User: The target is a bacterial SnoaL-like domain-containing protein.

Target sequence: MSGKVPAARQELITGFYAAFNRRDLDALLGALTADVVWPDGSKGGSLSGTDEVRDHWTRQWAQSNPSFVPTGFRPEKDGRVAVLVRQVVKDKAGATLSEGQVIHVYRFAEDLVSEMEIREI

Starting nanobody, numbered sequentially along the chain: EVQLLESGGGEVQPGGSLRLSCAASGFTISNQAMSWYRQAPGKQREWVSTITRGDETFYAESVKGRFTISRDNAKNTLYLQMSSLRAEDTAVYYCATWMPVRRGRSSALLRYWGQGTLVTVKP

Computed backbone of the complex, before any changes:
């Protein structure tokens, strides 16, 4: 098992979160494969394809103001990258709804994200 | 009442080793992700390492390969084994955990801190 995630891969993931935090939808969708699998938050199950992910993020941002900062990276034995992420979710009025850490696990096809999974910390 | 008490700090030569301990009370350590942070003089407190409830470990790049986080659930104690210490590792080390709290009309996970233990690596 590799002991480290390559710096270029860490930079890609960091840039992805930066794009999320500024709501840069074009940059975000451009970082995904066309057939990406993304978690469907509190409903359970998954979203398939960039159109479903676009709709999901748009609805999420209409209801709350999440932000994410990656703090640690760990390679998984299956080739995925686990990211320790500090998450802050605020409501539309700016009050903090939640704050803490989660794990996001990314699968890549070359430099594009093909799958993400949320794991409890 | 949640309490965290760090110990094991001290003075060490470059290249040396120390093991920090954090005795937890008021909660069961295996039910929470646990973290170490450090604060060098004049700098902001920075994250060092986290161990998850599932025993996955994460490290800041500056300490990876030199520090090992672990816990002993029977003793309700978190550890940080530090090796190959450098002058840049000089700091007060804090253990931390997140606990749910109610703050007015909102809910948040509040980070609880210990009092800290000083590690000094001689220049």
């Amino acid at each position: 098992m590799s002991g480290k995630v390559p710096a270029a891969r860490q930079e890609l993931i960091t840039g992805f979160y930066a794009a999320f935090n500024r709501r840069d939808l074009d940059a975000l969708l451009g970082a995904l494969t066309a057939d990406v699998v993304w978690p469907d938050g509190s409903k359970g199950g998954s979203l398939s394809g960039t159109d479903e992910v676009r709709d999901h993020w748009t609805r999420q941002w209409a209801q709350s103001n999440p932000s994410f900062v990656p703090t640690g990276f760990r390679p998984e034995k299956d080739g995925r990258v686990a990211v320790l992420v500090r998450q802050v979710v605020k409501d539309k009025a700016g009050a903090t709804l939640s704050e803490g850490q989660v794990i996001h696990v990314y699968r890549f096809a070359e430099d594009l994200v093909s799958e993400m999974e949320i794991r409890e910390i | 009442e949640v309490q965290l008490l760090e110990s094991g700090g001290g003075e060490v030569q470059p290249g040396g080793s120390l093991r920090l301990s954090c005795a937890a009370s008021g909660f069961t350590i295996s039910n929470q992700a646990m973290s170490w942070y450090r604060q060098a003089p004049g700098k902001q407190r920075e994250w060092v390492s986290t161990i998850t409830r599932g025993d996955e470990t994460f490290y800041a790049e500056s300490v990876k390969g030199r520090f090992t986080i672990s816990r002993d659930n029977a003793k309700n104690t978190l550890y940080l084994q530090m090796s190959s210490l450098r002058a840049e590792d000089t700091a007060v080390y804090y253990c931390a955990t997140w606990m749910p709290v109610r703050r007015g009309r909102s809910s948040a996970l509040l980070r609880y801190w210990g009092q800290g233990t000083l590690v000094t690596v001689k220049p």

Advisor: All structures and binding outcomes here are predictions, with no affinity measurements behind them.

User: What happens with tryptophan in place of the binder's Glu56 and leucine in place of its Trp98?

Advisor: Predicted affinity falls sharply. In the starting design, Glu56 in CDR2 lies against the target's Arg74 and forms a salt bridge with its Arg119. Trp98 in CDR3 rests on target Glu99 and Gly100 and hydrogen-bonds to Gln101. The mutant cannot be placed reliably on the target, and either mutation could be responsible. The start remains the working design.

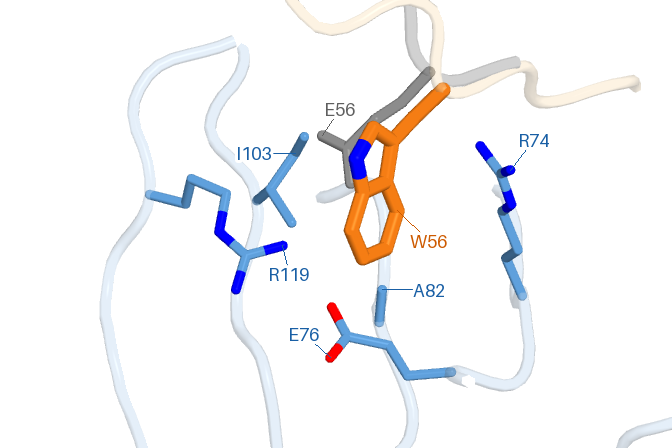
Tryptophan in place of Glu56, with the old side chain gray, the new one orange and target residues, including Arg74, Glu76 and Arg119, blue. Only one of the repeated predictions is pictured each time, with dashes for its possible hydrogen bonds; the discussion ignores those that don't recur across predictions.

User: And lysine in place of Trp98, alone?

Advisor: Again predicted affinity drops steeply, and no dependable complex emerges. A flexible, charged chain seems a poor substitute for an aromatic ring here, even with the target's acidic Glu99 nearby.

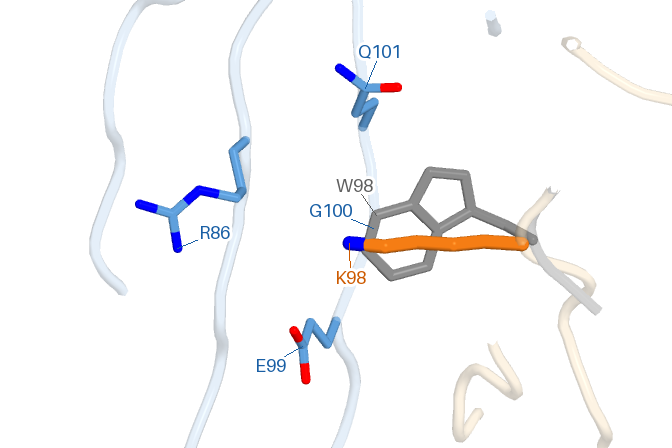
Lysine in place of Trp98, overlaid on the earlier pose near target Arg86, Glu99 and Gln101.

User: What about leucine in place of Phe58?

Advisor: The result is a large fall in predicted affinity. This CDR2 phenylalanine covers a target patch made of Gly72, Arg74, Ala82, Leu84 and Ile103. The mutant's binding position is uncertain, but leucine, although hydrophobic, probably lacks the breadth to span that surface.

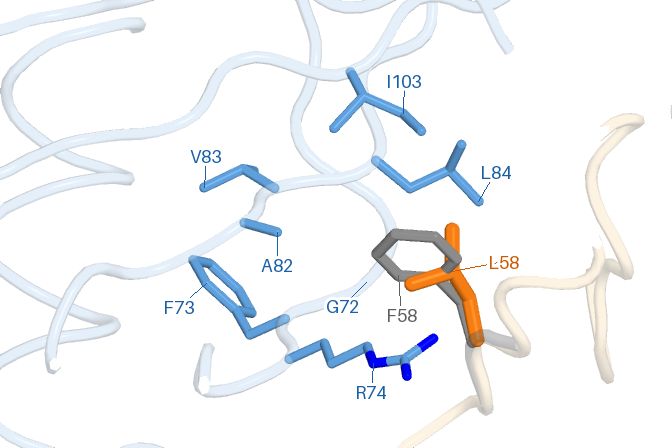
Leucine in place of Phe58, overlaid on the earlier pose among target residues including Arg74, Leu84 and Ile103.

User: How does the design fare with valine in place of Ala33 and glutamine in place of Thr57?

Advisor: Its predicted affinity falls a long way. Ala33 in CDR1 sits against the target's Ile121, while Thr57 in CDR2 only grazes target Arg74. A branched valine may crowd Ile121, but there is no trustworthy structure to confirm that, and the mutations cannot be judged separately.

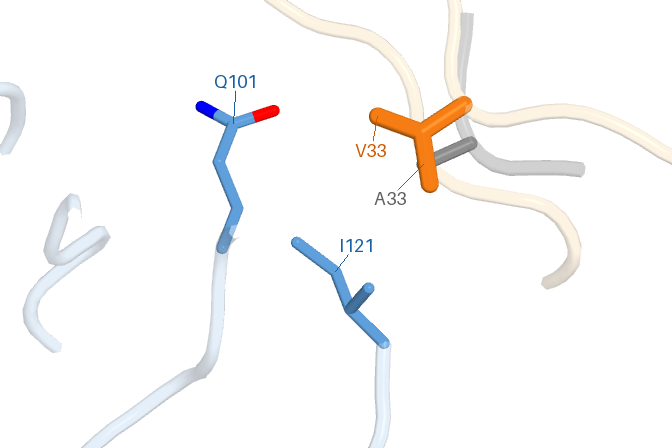
Valine in place of Ala33, beside target Gln101 and Ile121.

User: What about tyrosine in place of Arg53, with isoleucine in place of Leu109?

Advisor: This pair lowers predicted affinity greatly and leaves the binding mode unresolved. Arg53 in CDR2 makes a salt bridge to target Glu120 and a main-chain hydrogen bond with Ile121. Leu109 in CDR3 merely brushes target Glu99 and Gly100. Tyrosine cannot keep the charge pairing, which is a plausible cost, though isoleucine may contribute too.

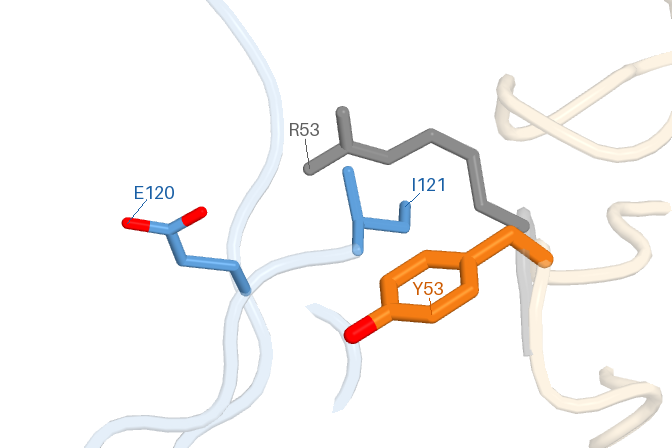
Tyrosine in place of Arg53, beside target Glu120 and Ile121.

User: And threonine in place of Ser107, together with asparagine in place of Ala108?

Advisor: Predicted affinity rises, and this becomes the working design. Before, these CDR3 residues lightly touch the target's Leu97 and Ser98, respectively; afterward, each lightly touches both. Elsewhere, binder Phe58 gains contact with target Phe73, and binder Leu109 settles against target Gly100. The pair may help seat the loop, but neither mutation can be credited alone.

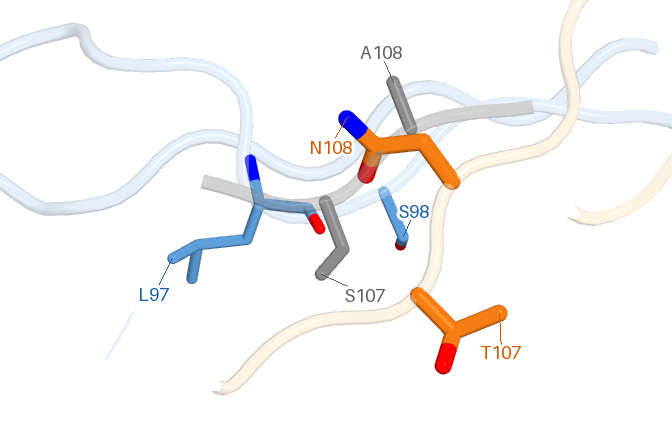
Threonine in place of Ser107 and asparagine in place of Ala108, beside target Leu97 and Ser98.

User: On that background, what does arginine in place of Thr52 do?

Advisor: It sends predicted affinity far below that of the working design. Thr52 in CDR2 nestles against target Ile121, and the mutant has no convincing placement. Arginine may be too long for the space, and its charge may be unwelcome near the target's Arg119.

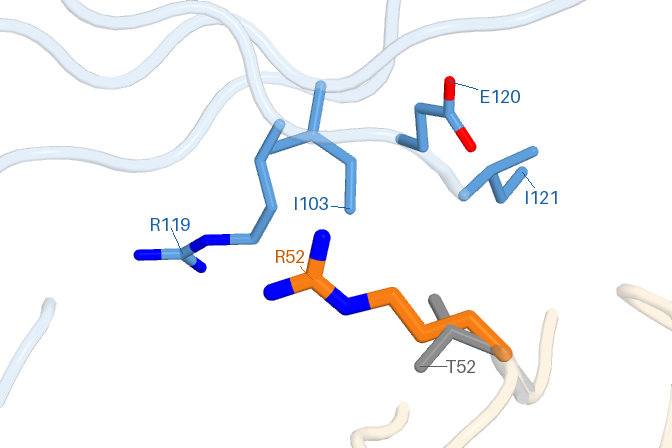
Arginine in place of Thr52, overlaid on the earlier pose near target Arg119, Glu120 and Ile121.

User: What about valine in place of Leu109?

Advisor: Predicted affinity holds roughly steady. Leucine now lies against target Glu99 and Gly100 and shares a backbone hydrogen bond with Glu99, whereas the shorter valine only skims Glu99. That thinner contact has no evident cost, and the working design keeps leucine.

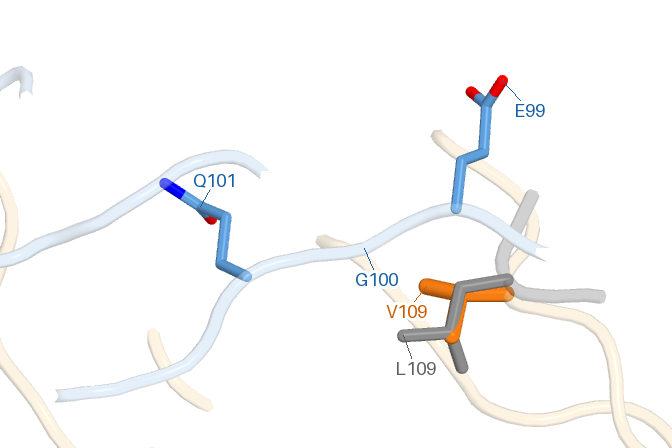
Valine in place of Leu109, near target Glu99, Gly100 and Gln101.

User: What follows from isoleucine in place of Ala33 and phenylalanine in place of Arg53?

Advisor: A steep fall in predicted affinity, with no reliable bound structure. The design adds bulk where alanine meets target Ile121 and removes the charge that pairs with target Glu120. Either could hurt, and their effects are not separated.

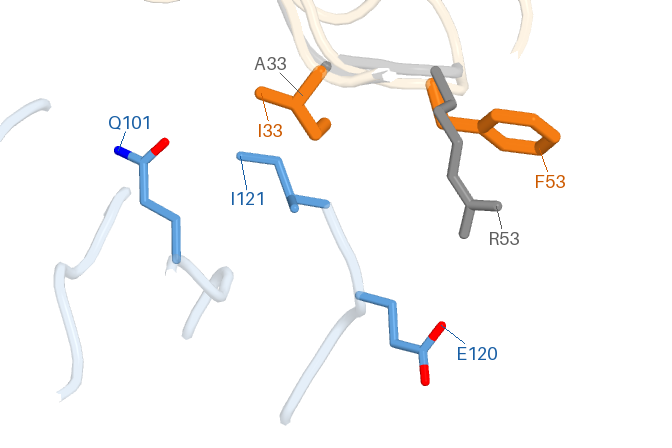
Isoleucine in place of Ala33 and phenylalanine in place of Arg53, overlaid on the earlier pose near target Gln101, Glu120 and Ile121.

User: And arginine in place of Gly54?

Advisor: Predicted affinity rises, so the mutation joins the working design. Glycine at this CDR2 position has no consistent contact with the target. Arginine lies along the target's Arg119, despite their like charges, and hydrogen-bonds to the backbone of its Glu120. Those contacts might help, or simply replacing a flexible glycine might steady the loop.

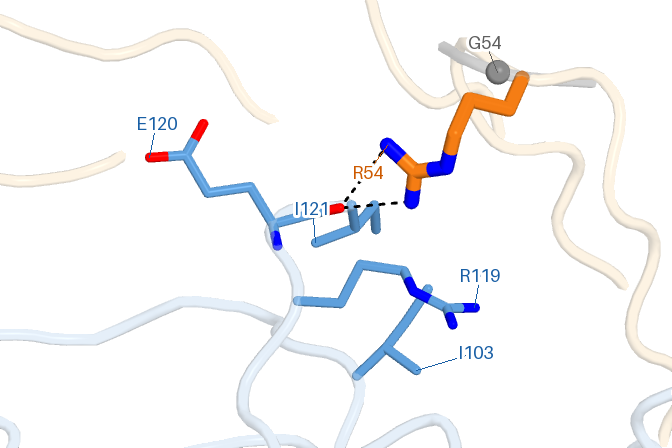
Arginine in place of Gly54, near target Arg119, Glu120 and Ile121.

User: How about tryptophan in place of Phe58?

Advisor: Here predicted affinity falls. The larger ring keeps phenylalanine's target partners and reaches Val83 too. However, binder Thr50 loses contact with target Leu84, and binder Thr57 loses its backbone hydrogen bond to target Arg74. The extra bulk seems to be accommodated at its neighbors' expense, so phenylalanine stays.

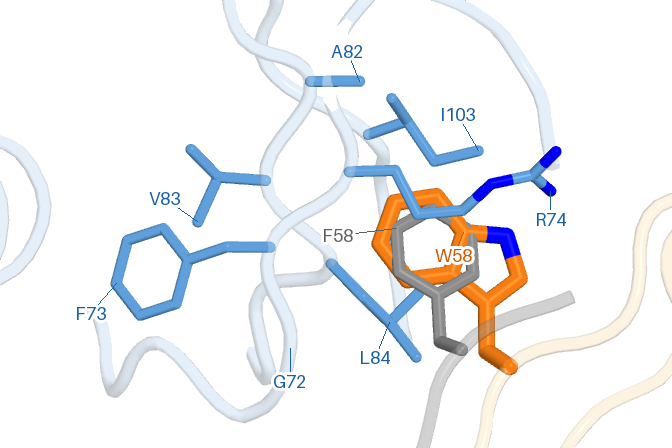
Tryptophan in place of Phe58, among target residues including Arg74, Val83 and Leu84.

User: What happens with phenylalanine in place of Trp98?

Advisor: Predicted affinity rises sharply, giving a new working design. Tryptophan rests against target Glu99 and Gln101, while phenylalanine only just reaches Gln101. Meanwhile, binder Phe58 gains contact with target Val83. The local contacts do not explain so large a gain; perhaps a smaller ring that is still aromatic lets the rest of the interface fit better.

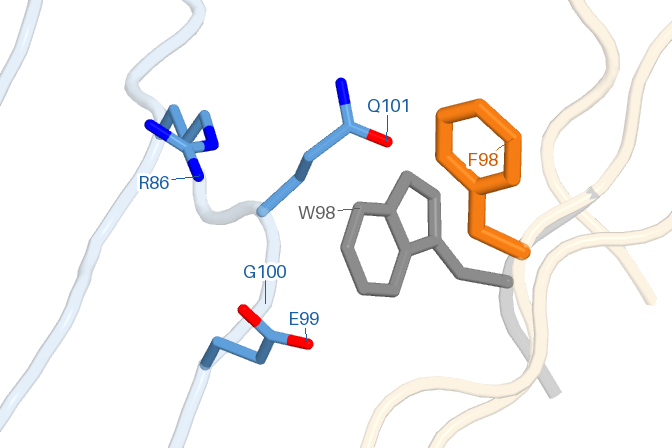
Phenylalanine in place of Trp98, near target Arg86, Glu99 and Gln101.

User: And isoleucine in place of Leu109, by itself?

Advisor: It lowers predicted affinity, so leucine is retained. Both isomers lie against target Glu99 and Gly100, so the contacts offer no explanation. Branching next to the backbone is not a sufficient reason either, since valine shares that feature and is tolerated in an earlier working design.

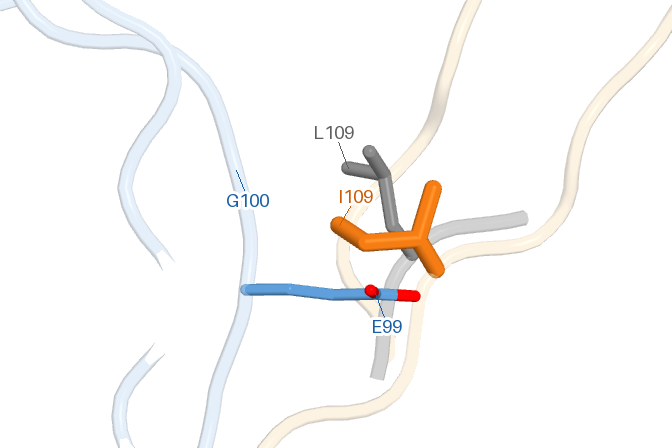
Isoleucine in place of Leu109, beside target Glu99 and Gly100.

User: What about phenylalanine in place of Ser106?

Advisor: There is little change in predicted affinity. Either residue at this CDR3 position sits against target Leu97, and the added hydrophobic surface brings no apparent advantage. Serine stays.

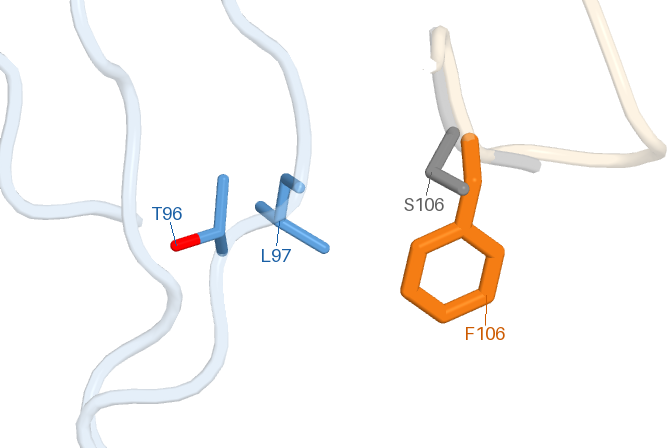
Phenylalanine in place of Ser106, beside target Thr96 and Leu97.

User: What does glutamate in place of Thr57 do?

Advisor: Predicted affinity stays about level. In the working design, threonine hydrogen-bonds to target Arg74 through both its backbone and its side chain. Glutamate keeps only the backbone bond and forms no salt bridge, despite its complementary charge. The side-chain bond therefore looks dispensable, but the mutation is not carried forward.

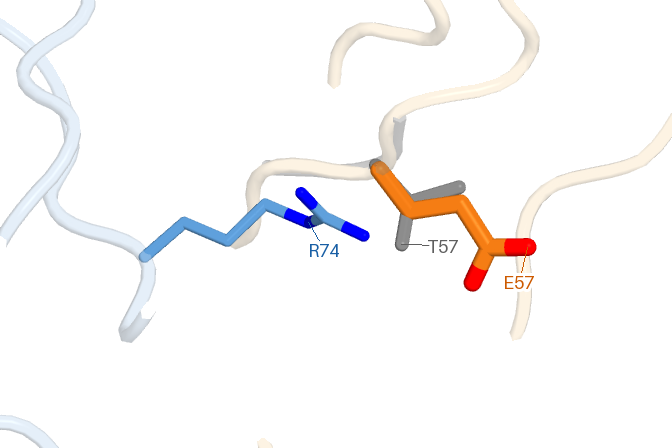
Glutamate in place of Thr57, beside target Arg74.

User: And glutamine in place of Glu56, with tryptophan in place of Leu109?

Advisor: Predicted affinity falls heavily. Glutamine still lies against target Arg74 and avoids the like charge of Glu76, but it gives up the salt bridge to Arg119. Tryptophan keeps contact with target Glu99 and Gly100 and adds hydrogen bonds to the Glu99 backbone. Elsewhere, binder Arg54 no longer rests on target Arg119, nor binder Thr107 on target Ser98. The missing salt bridge is a likely contributor, though this design does not isolate it.

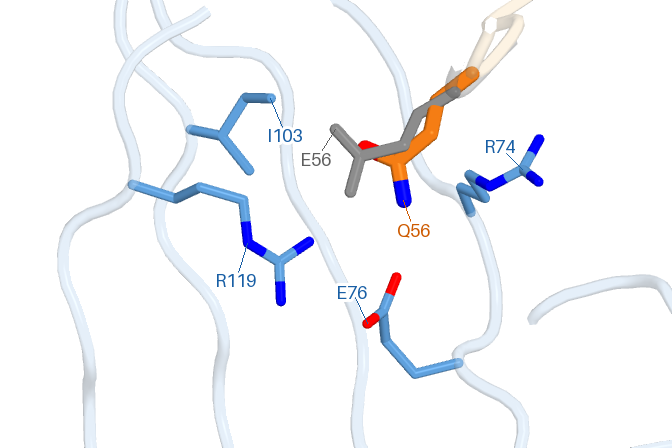
Glutamine in place of Glu56, near target Arg74, Glu76 and Arg119.

User: How about asparagine in place of Arg54?

Advisor: Predicted affinity is essentially unchanged, and arginine stays. Asparagine loses the contacts with target Arg119 and Glu120 and makes no lasting ones of its own. This suggests that the earlier gain owes more to replacing glycine than to arginine's particular interactions.

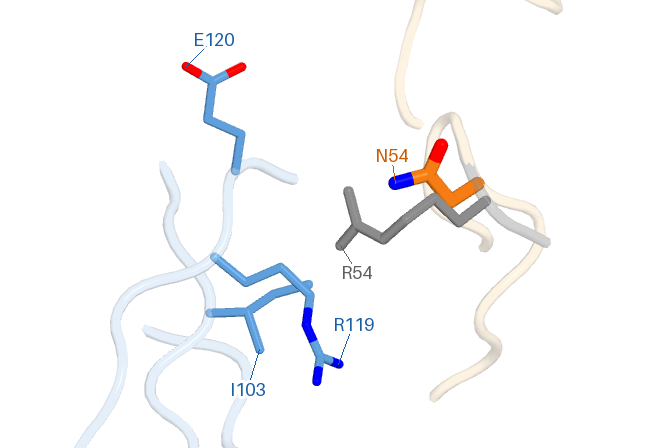
Asparagine in place of Arg54, near target Ile103, Arg119 and Glu120.

User: Which design comes out best overall?

Advisor: The working design, whose predicted affinity is far above that of the start. It carries arginine in place of Gly54, phenylalanine in place of Trp98, threonine in place of Ser107 and asparagine in place of Ala108.

Its sequence: EVQLLESGGGEVQPGGSLRLSCAASGFTISNQAMSWYRQAPGKQREWVSTITRRDETFYAESVKGRFTISRDNAKNTLYLQMSSLRAEDTAVYYCATFMPVRRGRSTNLLRYWGQGTLVTVKP

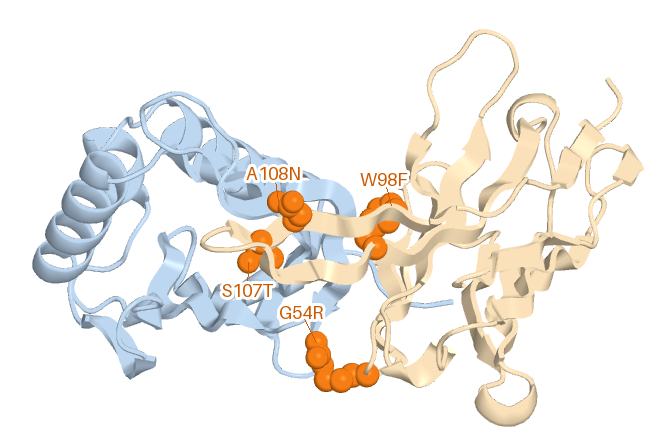
The whole final complex, with the target pale blue, the binder pale orange and side chains that differ from the start as orange spheres.

User: What does this target want from a binder?

Advisor: The predictions favor phenylalanine at binder position 58, spread over the target patch around Gly72, Leu84 and Ile103, with binder Trp47 and Thr50 also meeting Leu84. Leucine appears too small at 58 and tryptophan too large. At position 98 they favor a compact aromatic ring, with phenylalanine well ahead of tryptophan and lysine far behind.

Near the target's C-terminus, the favored designs keep binder Glu56 paired with target Arg119 and binder Arg53 with target Glu120, while the small Ala33 and Thr52 sit against target Ile121. Removing those charges or adding bulk there looks risky, although the evidence for positions 33, 53 and 56 comes only from paired mutations. At 54, arginine outranks glycine, and asparagine serves about as well.

In CDR3, the predictions favor Thr107 and Asn108 together. In the final model, the Thr107 backbone hydrogen-bonds to the backbone of target Leu97 and Glu99, and binder Arg111 forms a salt bridge with that glutamate. Leucine or valine suits position 109 better than isoleucine, while 57 and 106 tolerate the mutations tried. Throughout, predicted affinity seems to depend more on side chains that fit their surroundings than on added bulk or extra contacts.